# Mutating a minibinder against a glyoxalase-like protein

Our target is a glyoxalase-like domain-containing protein from Actinomycetota.

Target sequence: MARHDIEILHVDDDHGSLVDAVAVLASEGGGWMNVEPGVDDEHRVEPPGMFTWFTARGPKVPVGTFVPGSEREPASVGLSHGAGRDAGERLADAGVVAPADWAARQDHPKRGMVWEVHPQRVDAEAVVRLLLEGTIVLATVPTTGGWVATVHRPRR

Starting binder: MEEERKKLFEAVKKIAKIALKIGYPPAILYAKLSRIVLSEKNKKEEERLAKVFEEAEREVEEEEQ

Predicted starting complex, target first:
Amino acid sequence: MARHDIEILHVDDDHGSLVDAVAVLASEGGGWMNVEPGVDDEHRVEPPGMFTWFTARGPKVPVGTFVPGSEREPASVGLSHGAGRDAGERLADAGVVAPADWAARQDHPKRGMVWEVHPQRVDAEAVVRLLLEGTIVLATVPTTGGWVATVHRPRR
Amino acid sequence: MEEERKKLFEAVKKIAKIALKIGYPPAILYAKLSRIVLSEKNKKEEERLAKVFEEAEREVEEEEQ
């Protein structure tokens, strides 16, 4: 099993570290990044488990994701969320719009939203903006500001 | 044909468990697995994939306890 190096980034007003991380992942063609909005401890839940088996919804604290592509696979951008079937309307109402050249591949109330992007056309600023704004808009618990990202890079 | 599909879904579950254990994003994993198994849109196959994926998630949680 391939091992991954994990870097944790704390993000507030300056999103530059995430933009840099996305750009590096995109150039290397491996790894992935997850982003979660900050919440108080009372809202921080364990990974989805038995409750997700009994509901049609995903996590109350959304998870944004970026997986770079390669010559053979598109890059992917994802939003896991507990906002249900109305997630797309909530994003649109909030002015959170994926770039037109991203291909919408999944809009599932439990499994989340996924777009695919040509790997040579990944705009790191656009990816980060969607993930940060989308995770706030789709949260079903209060957020405190800020985000925590985990960057996974395959070991050499 | 059904034997081939059974073997496919068994492999899909194994792959899903490996990816989930290392923290691979579940939303993207589900979308990729859907493309592999649902070459034609089919409600029955969608239900089968959803069940297999939920089993993988549950088993990973139990194995990590």

Every structure here is predicted, and every verdict on binding is computed from those structures rather than measured.

## Trial 1: Tyr24Glu/Ala27Gly/Tyr30Ile/Glu61Asp

Our template, the best design so far, is the starting binder. Its Tyr24 lies against target Trp32 and Val67, Ala27 makes a backbone hydrogen bond to target Gln106, Tyr30 rests on target Arg111, and Glu61 grazes target Trp53.

Computed binding goes down sharply, with no reliable pose. Losing two aromatic rings is a plausible cause, and glycine may loosen the second helix, but we cannot separate these effects.

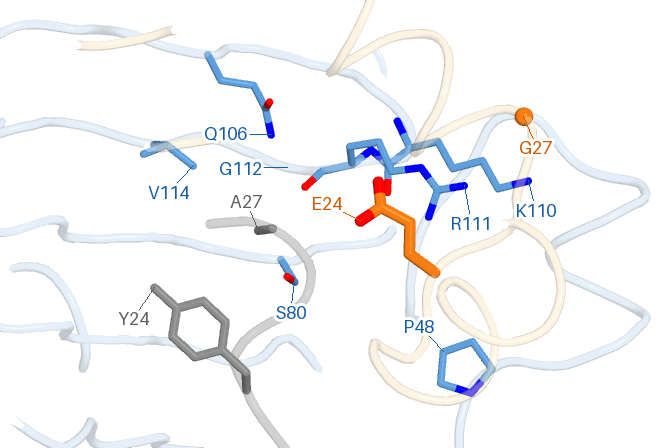
Tyr24Glu and Ala27Gly, laid onto the template's pose near target Gln106, Arg111 and Val114, with old side chains gray, new ones orange and target residues blue. Only one of the repeated predictions is pictured each time, with dashes for its possible hydrogen bonds; the text goes by what most predictions agree on, which may be fewer bonds.

## Trial 2: Ile22Tyr/Ala31Glu/Phe53Ile/Glu57Arg

Ile22 touches target Trp32, and Ala31 meets target Gln106 and Val114. Phe53 and Glu57 both engage target Arg111, through packing and a salt bridge respectively.

This set is predicted to be deleterious, and the binder's placement becomes uncertain. One suspect is Arg57, which would put a positive charge beside the target's arginine.

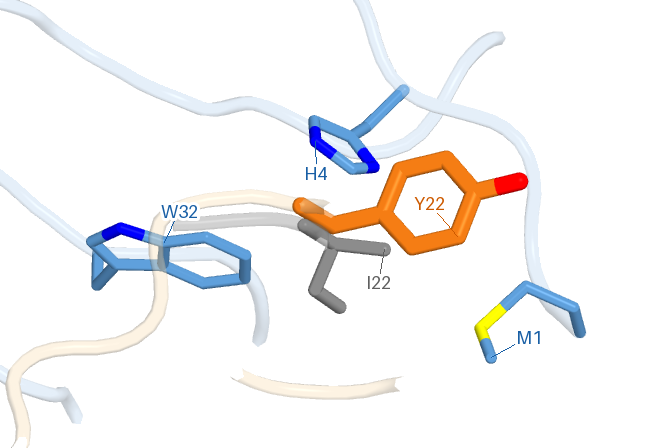
Ile22Tyr beside target Met1, His4 and Trp32.

## Trial 3: Tyr24Phe/Glu57Asp

Now Tyr24, against target Trp32 and Val67, loses its hydroxyl, while Glu57, paired with target Arg111, shortens by one carbon.

The variant scores below the template and has no dependable pose. Ring and charge both survive, so perhaps the hydroxyl matters, or the acid's reach, or both.

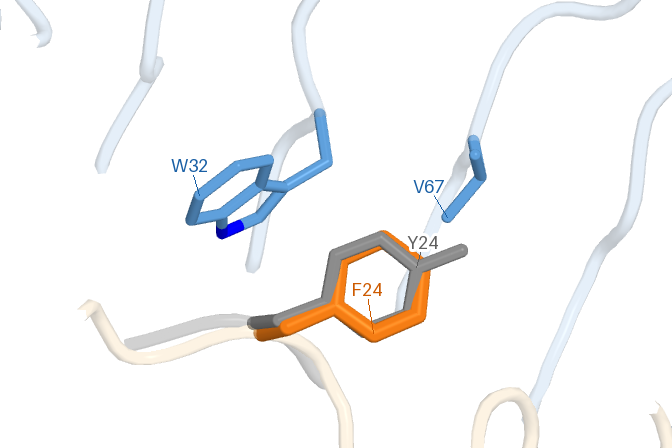
Tyr24Phe with target Trp32 and Val67.

## Trial 4: Glu61Thr

Glu61, on the binder's third helix, only brushes target Trp53. What does threonine do here?

It is predicted to be neutral, so the template stays. Threonine skims target Gly49 and Met50, apparently trading one marginal contact for another.

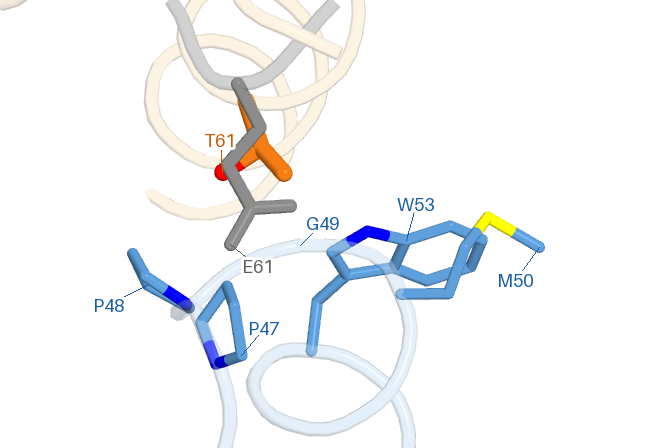
Glu61Thr near target Gly49, Met50 and Trp53.

## Trial 5: Glu61Gln

The same glutamate, at the edge of target Trp53, now keeps its size and loses its charge.

Computed binding holds steady, and we keep Glu61. Glutamine makes only glancing contact with target Pro48 and Gly49, and the charge seems to contribute little.

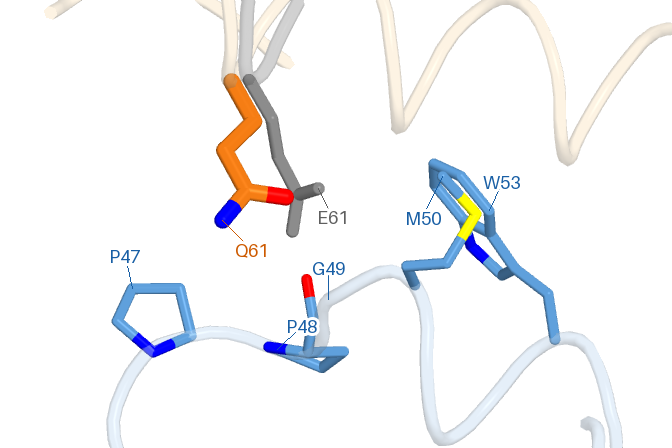
Glu61Gln near target Pro48, Gly49 and Trp53.

## Trial 6: Tyr30Arg/Glu54Asp

Tyr30 leans on target Arg111, and Glu54 forms salt bridges with target Lys110 and Arg111.

The pair is predicted to be severely damaging, leaving no trustworthy pose. This basic patch may repel an incoming arginine, and aspartate may be too short to maintain the bridges.

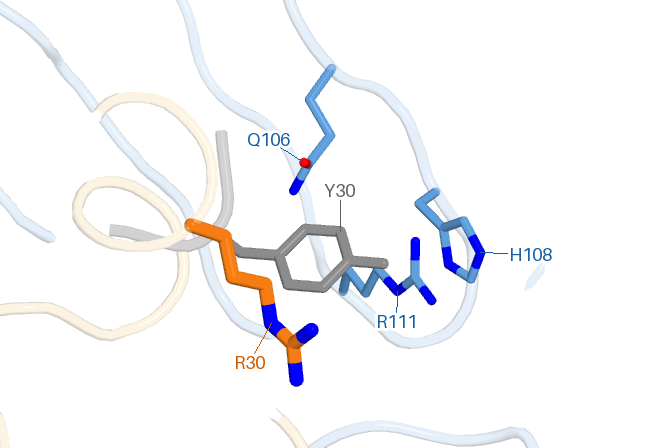
Tyr30Arg with target Gln106, His108 and Arg111.

## Trial 7: Ala27Val/Arg35Lys

Both mutations fall on the second helix, where Ala27 has its backbone hydrogen bond to target Gln106 and Arg35 pairs with target Glu116.

Computed binding goes up, and this becomes our template. Val27 nestles against target Gly112 and Lys35 keeps the salt bridge, although binder Gly23 loses a backbone hydrogen bond to target Trp32. Valine plausibly fills space beside a residue with no side chain, but the gain belongs to the pair.

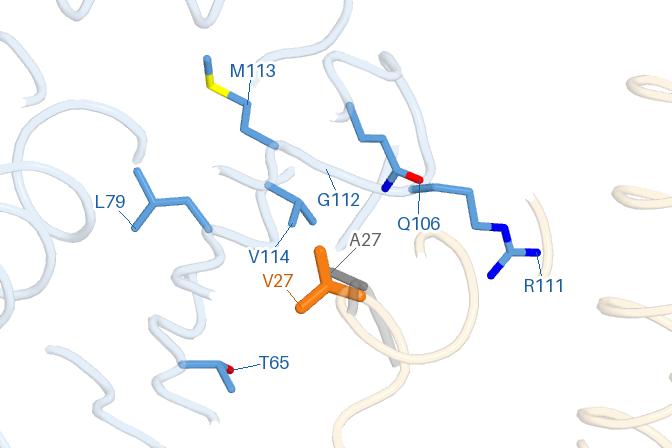
Ala27Val among target Gln106, Gly112 and Val114.

## Trial 8: Val27Ile

Our new Val27, sitting on target Gly112, grows by one carbon.

The change is predicted to be tolerated, without a gain, so valine stays. Isoleucine additionally reaches target Gly78, Leu79, Ser80, Arg111 and Val114. Meanwhile, binder Ile28 loses target Thr65, and binder Ala31 loses target Gln106. The neighbours' losses may cancel the extra packing.

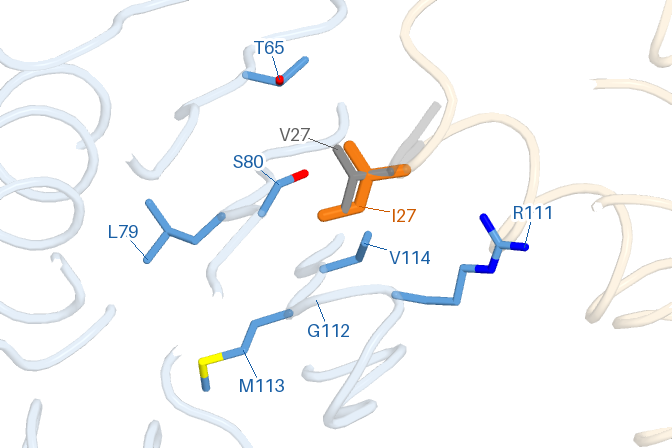
Val27Ile among target Leu79, Ser80, Gly112 and Val114.

## Trial 9: Ile28Val

Next door, Ile28 lies across the target's strands, touching Thr65, Val67, Ser76 and Val114.

Valine scores about level with the template and is not carried forward. It retains target Val67 and Ser76, which suggests that a smaller hydrophobic side chain covers enough of this surface.

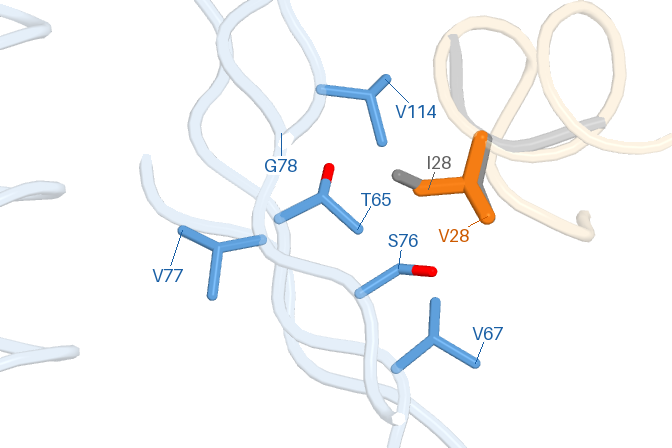
Ile28Val over target Thr65, Val67, Ser76 and Val114.

## Trial 10: Pro25Ile

Pro25 sits in the loop leading into the second helix, against target Trp32 and Thr65.

With isoleucine, computed binding goes down steeply, and no convincing pose emerges. Since isoleucine is also hydrophobic, the likely loss is proline's compact shape or its restraint on the backbone.

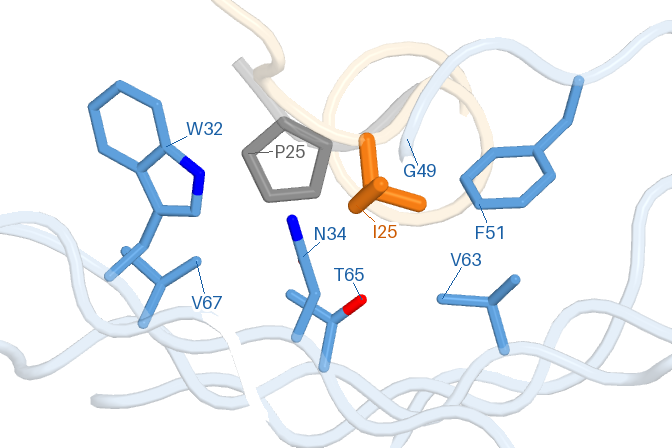
Pro25Ile near target Trp32, Asn34 and Thr65.

## Trial 11: Ala31Asn

Ala31 tucks against target Gln106 and Val114, with a backbone hydrogen bond to the glutamine.

Asparagine is predicted to be neutral, and the template is unchanged. It keeps the backbone bond and the Val114 contact and adds a hydrogen bond to target Glu116. That bond may only repay the cost of taking polar groups out of water.

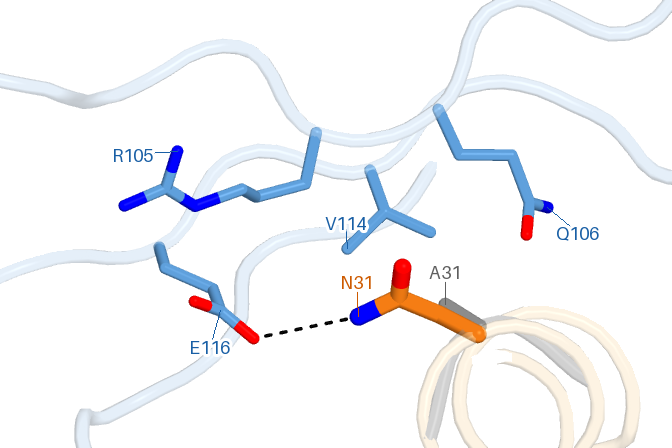
Ala31Asn with target Gln106, Val114 and Glu116.

## Trial 12: Tyr30Ser/Ala31Leu

Here Tyr30, on target Arg111, shrinks, while Ala31, on target Gln106 and Val114, grows.

The result scores far below the template. Ser30 hardly reaches the target. Leu31 contacts target Arg105, Val114 and Glu116 but gives up Gln106, and binder Arg58 comes off target Trp53. The missing ring, leucine's bulk or both could be responsible.

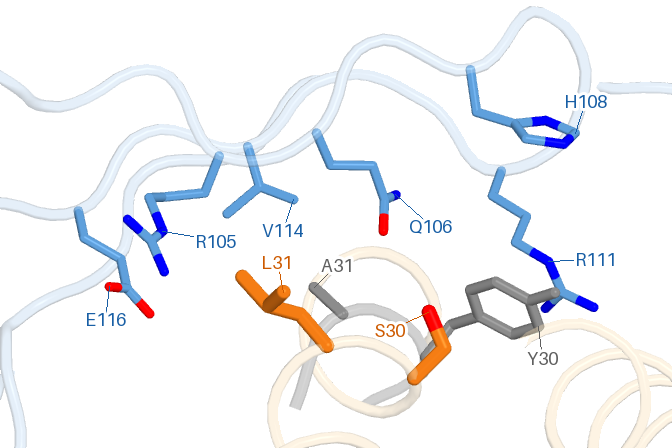
Tyr30Ser and Ala31Leu near target Arg105, Gln106, Arg111 and Val114.

## Trial 13: Glu40Pro

Glu40 lies in the loop between the second and third helices and has no consistent contact with the target.

Proline is predicted to be beneficial, and it joins the template. It makes no lasting contact either, so the contacts don't explain the gain. Stiffening of the loop is one possibility.

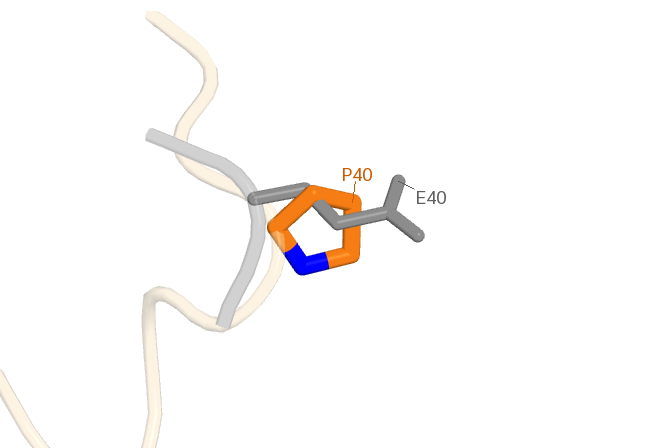
Glu40Pro, with no target residue near enough to draw.

## Trial 14: Glu2Ser/Ala31Asn/Ala50Glu/Glu64Met

Glu2 and Glu64, near the binder's ends, have no stable target partners. Ala31 still meets target Gln106 and Val114, and Ala50, on the third helix, just grazes target Arg111.

The combination is predicted to be advantageous, and all four mutations enter the template. Asn31 adds a hydrogen bond to target Glu116, and Glu50 makes one to target His108. Binder Tyr30 now touches that histidine too, while binder Tyr24 loses target Val67. Because Ala31Asn alone made no difference earlier, Glu50 is a tempting explanation, though no trial isolates it.

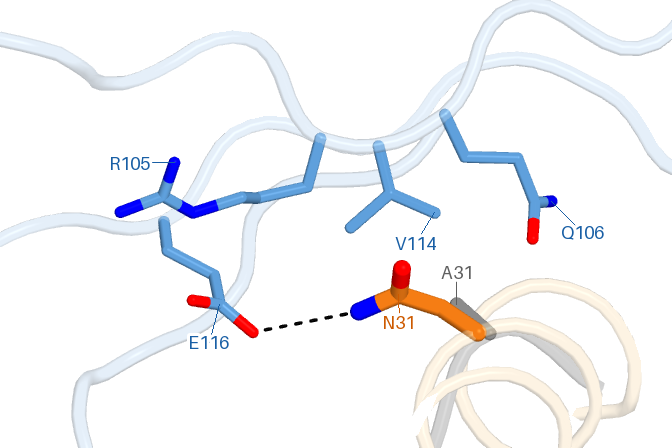
Ala31Asn beside target Arg105, Gln106, Val114 and Glu116.

## Trial 15: Ala19Gly/Ile22Ala/Ile28Val/Glu61Lys

On the first helix, Ala19 has no regular target contact and Ile22 lightly touches target His4 and Trp32. Ile28 covers target Val67, Ser76 and Val114. Glu61 now rests on target Pro48 and Gly49, hydrogen bonding to the glycine's backbone.

Computed binding hardly moves, so the template stands. Val28 loses target Val114, Lys61 disengages, and Gly19 and Ala22 remain peripheral. Binder Tyr24 and Pro25 regain target Val67, which may compensate, or the lost contacts may simply matter little.

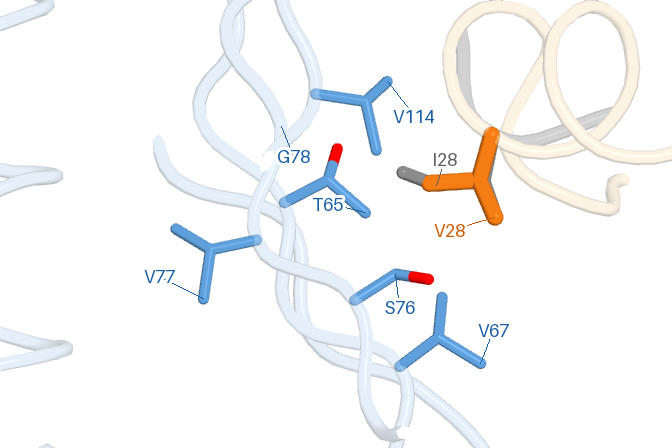
Ile28Val near target Val67, Ser76 and Val114.

## Trial 16: Lys32Arg

Lys32, on the second helix, forms a salt bridge with Glu73 in a target loop.

Arginine is predicted to be tolerated but no better, and lysine stays. Arg32 only brushes the glutamate, suggesting that this bridge contributes little.

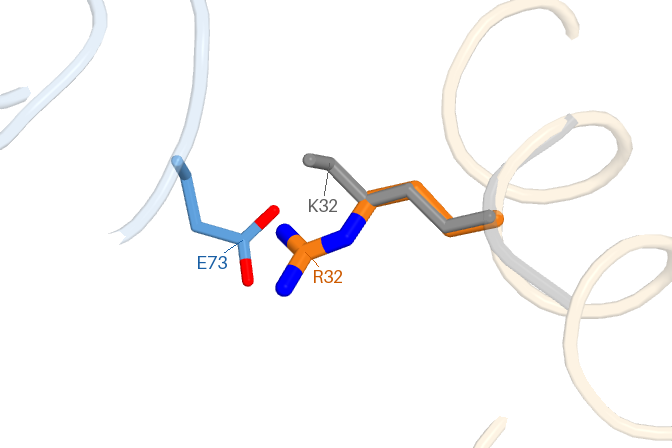
Lys32Arg beside target Glu73.

## What the target asks of a binder

Our best design comes from trial 14 and carries Glu2Ser/Ala27Val/Ala31Asn/Arg35Lys/Glu40Pro/Ala50Glu/Glu64Met. Its computed binding is far above the starting binder's, and its interface is predicted with confidence.

Final binder: MSEERKKLFEAVKKIAKIALKIGYPPVILYNKLSKIVLSPKNKKEEERLEKVFEEAEREVEEEMQ

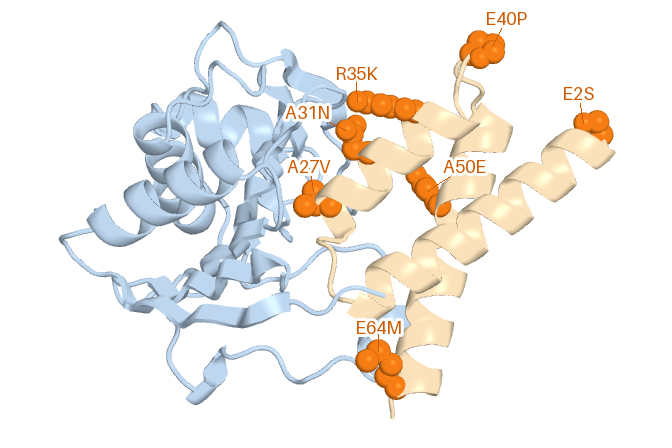
The final complex, with the target pale blue, the binder pale orange and side chains that differ from the start as orange spheres.

Along the target's strands, the predictions favor binder Tyr24 and Pro25 against target Trp32, with the clearest evidence for the proline. Next come branched hydrophobic residues, valine or isoleucine, at binder positions 27 and 28. Position 31 suits alanine or asparagine, both preserving the backbone bond to target Gln106, and binder Lys35 supplies a positive partner for target Glu116.

Around the target loop bearing His108, Lys110 and Arg111, they favor aromatic rings at binder positions 30 and 53 and glutamates at 50, 54 and 57, although that evidence comes from combined mutations. Away from the interface they favor binder Pro40, while position 61 is permissive and position 32 accepts lysine or arginine.

Finally, they argue against replacing binder Pro25, and against combinations that remove Tyr24 or Tyr30, put leucine or glutamate at 31, shorten the glutamates at 54 or 57, or point a positive charge at target Arg111.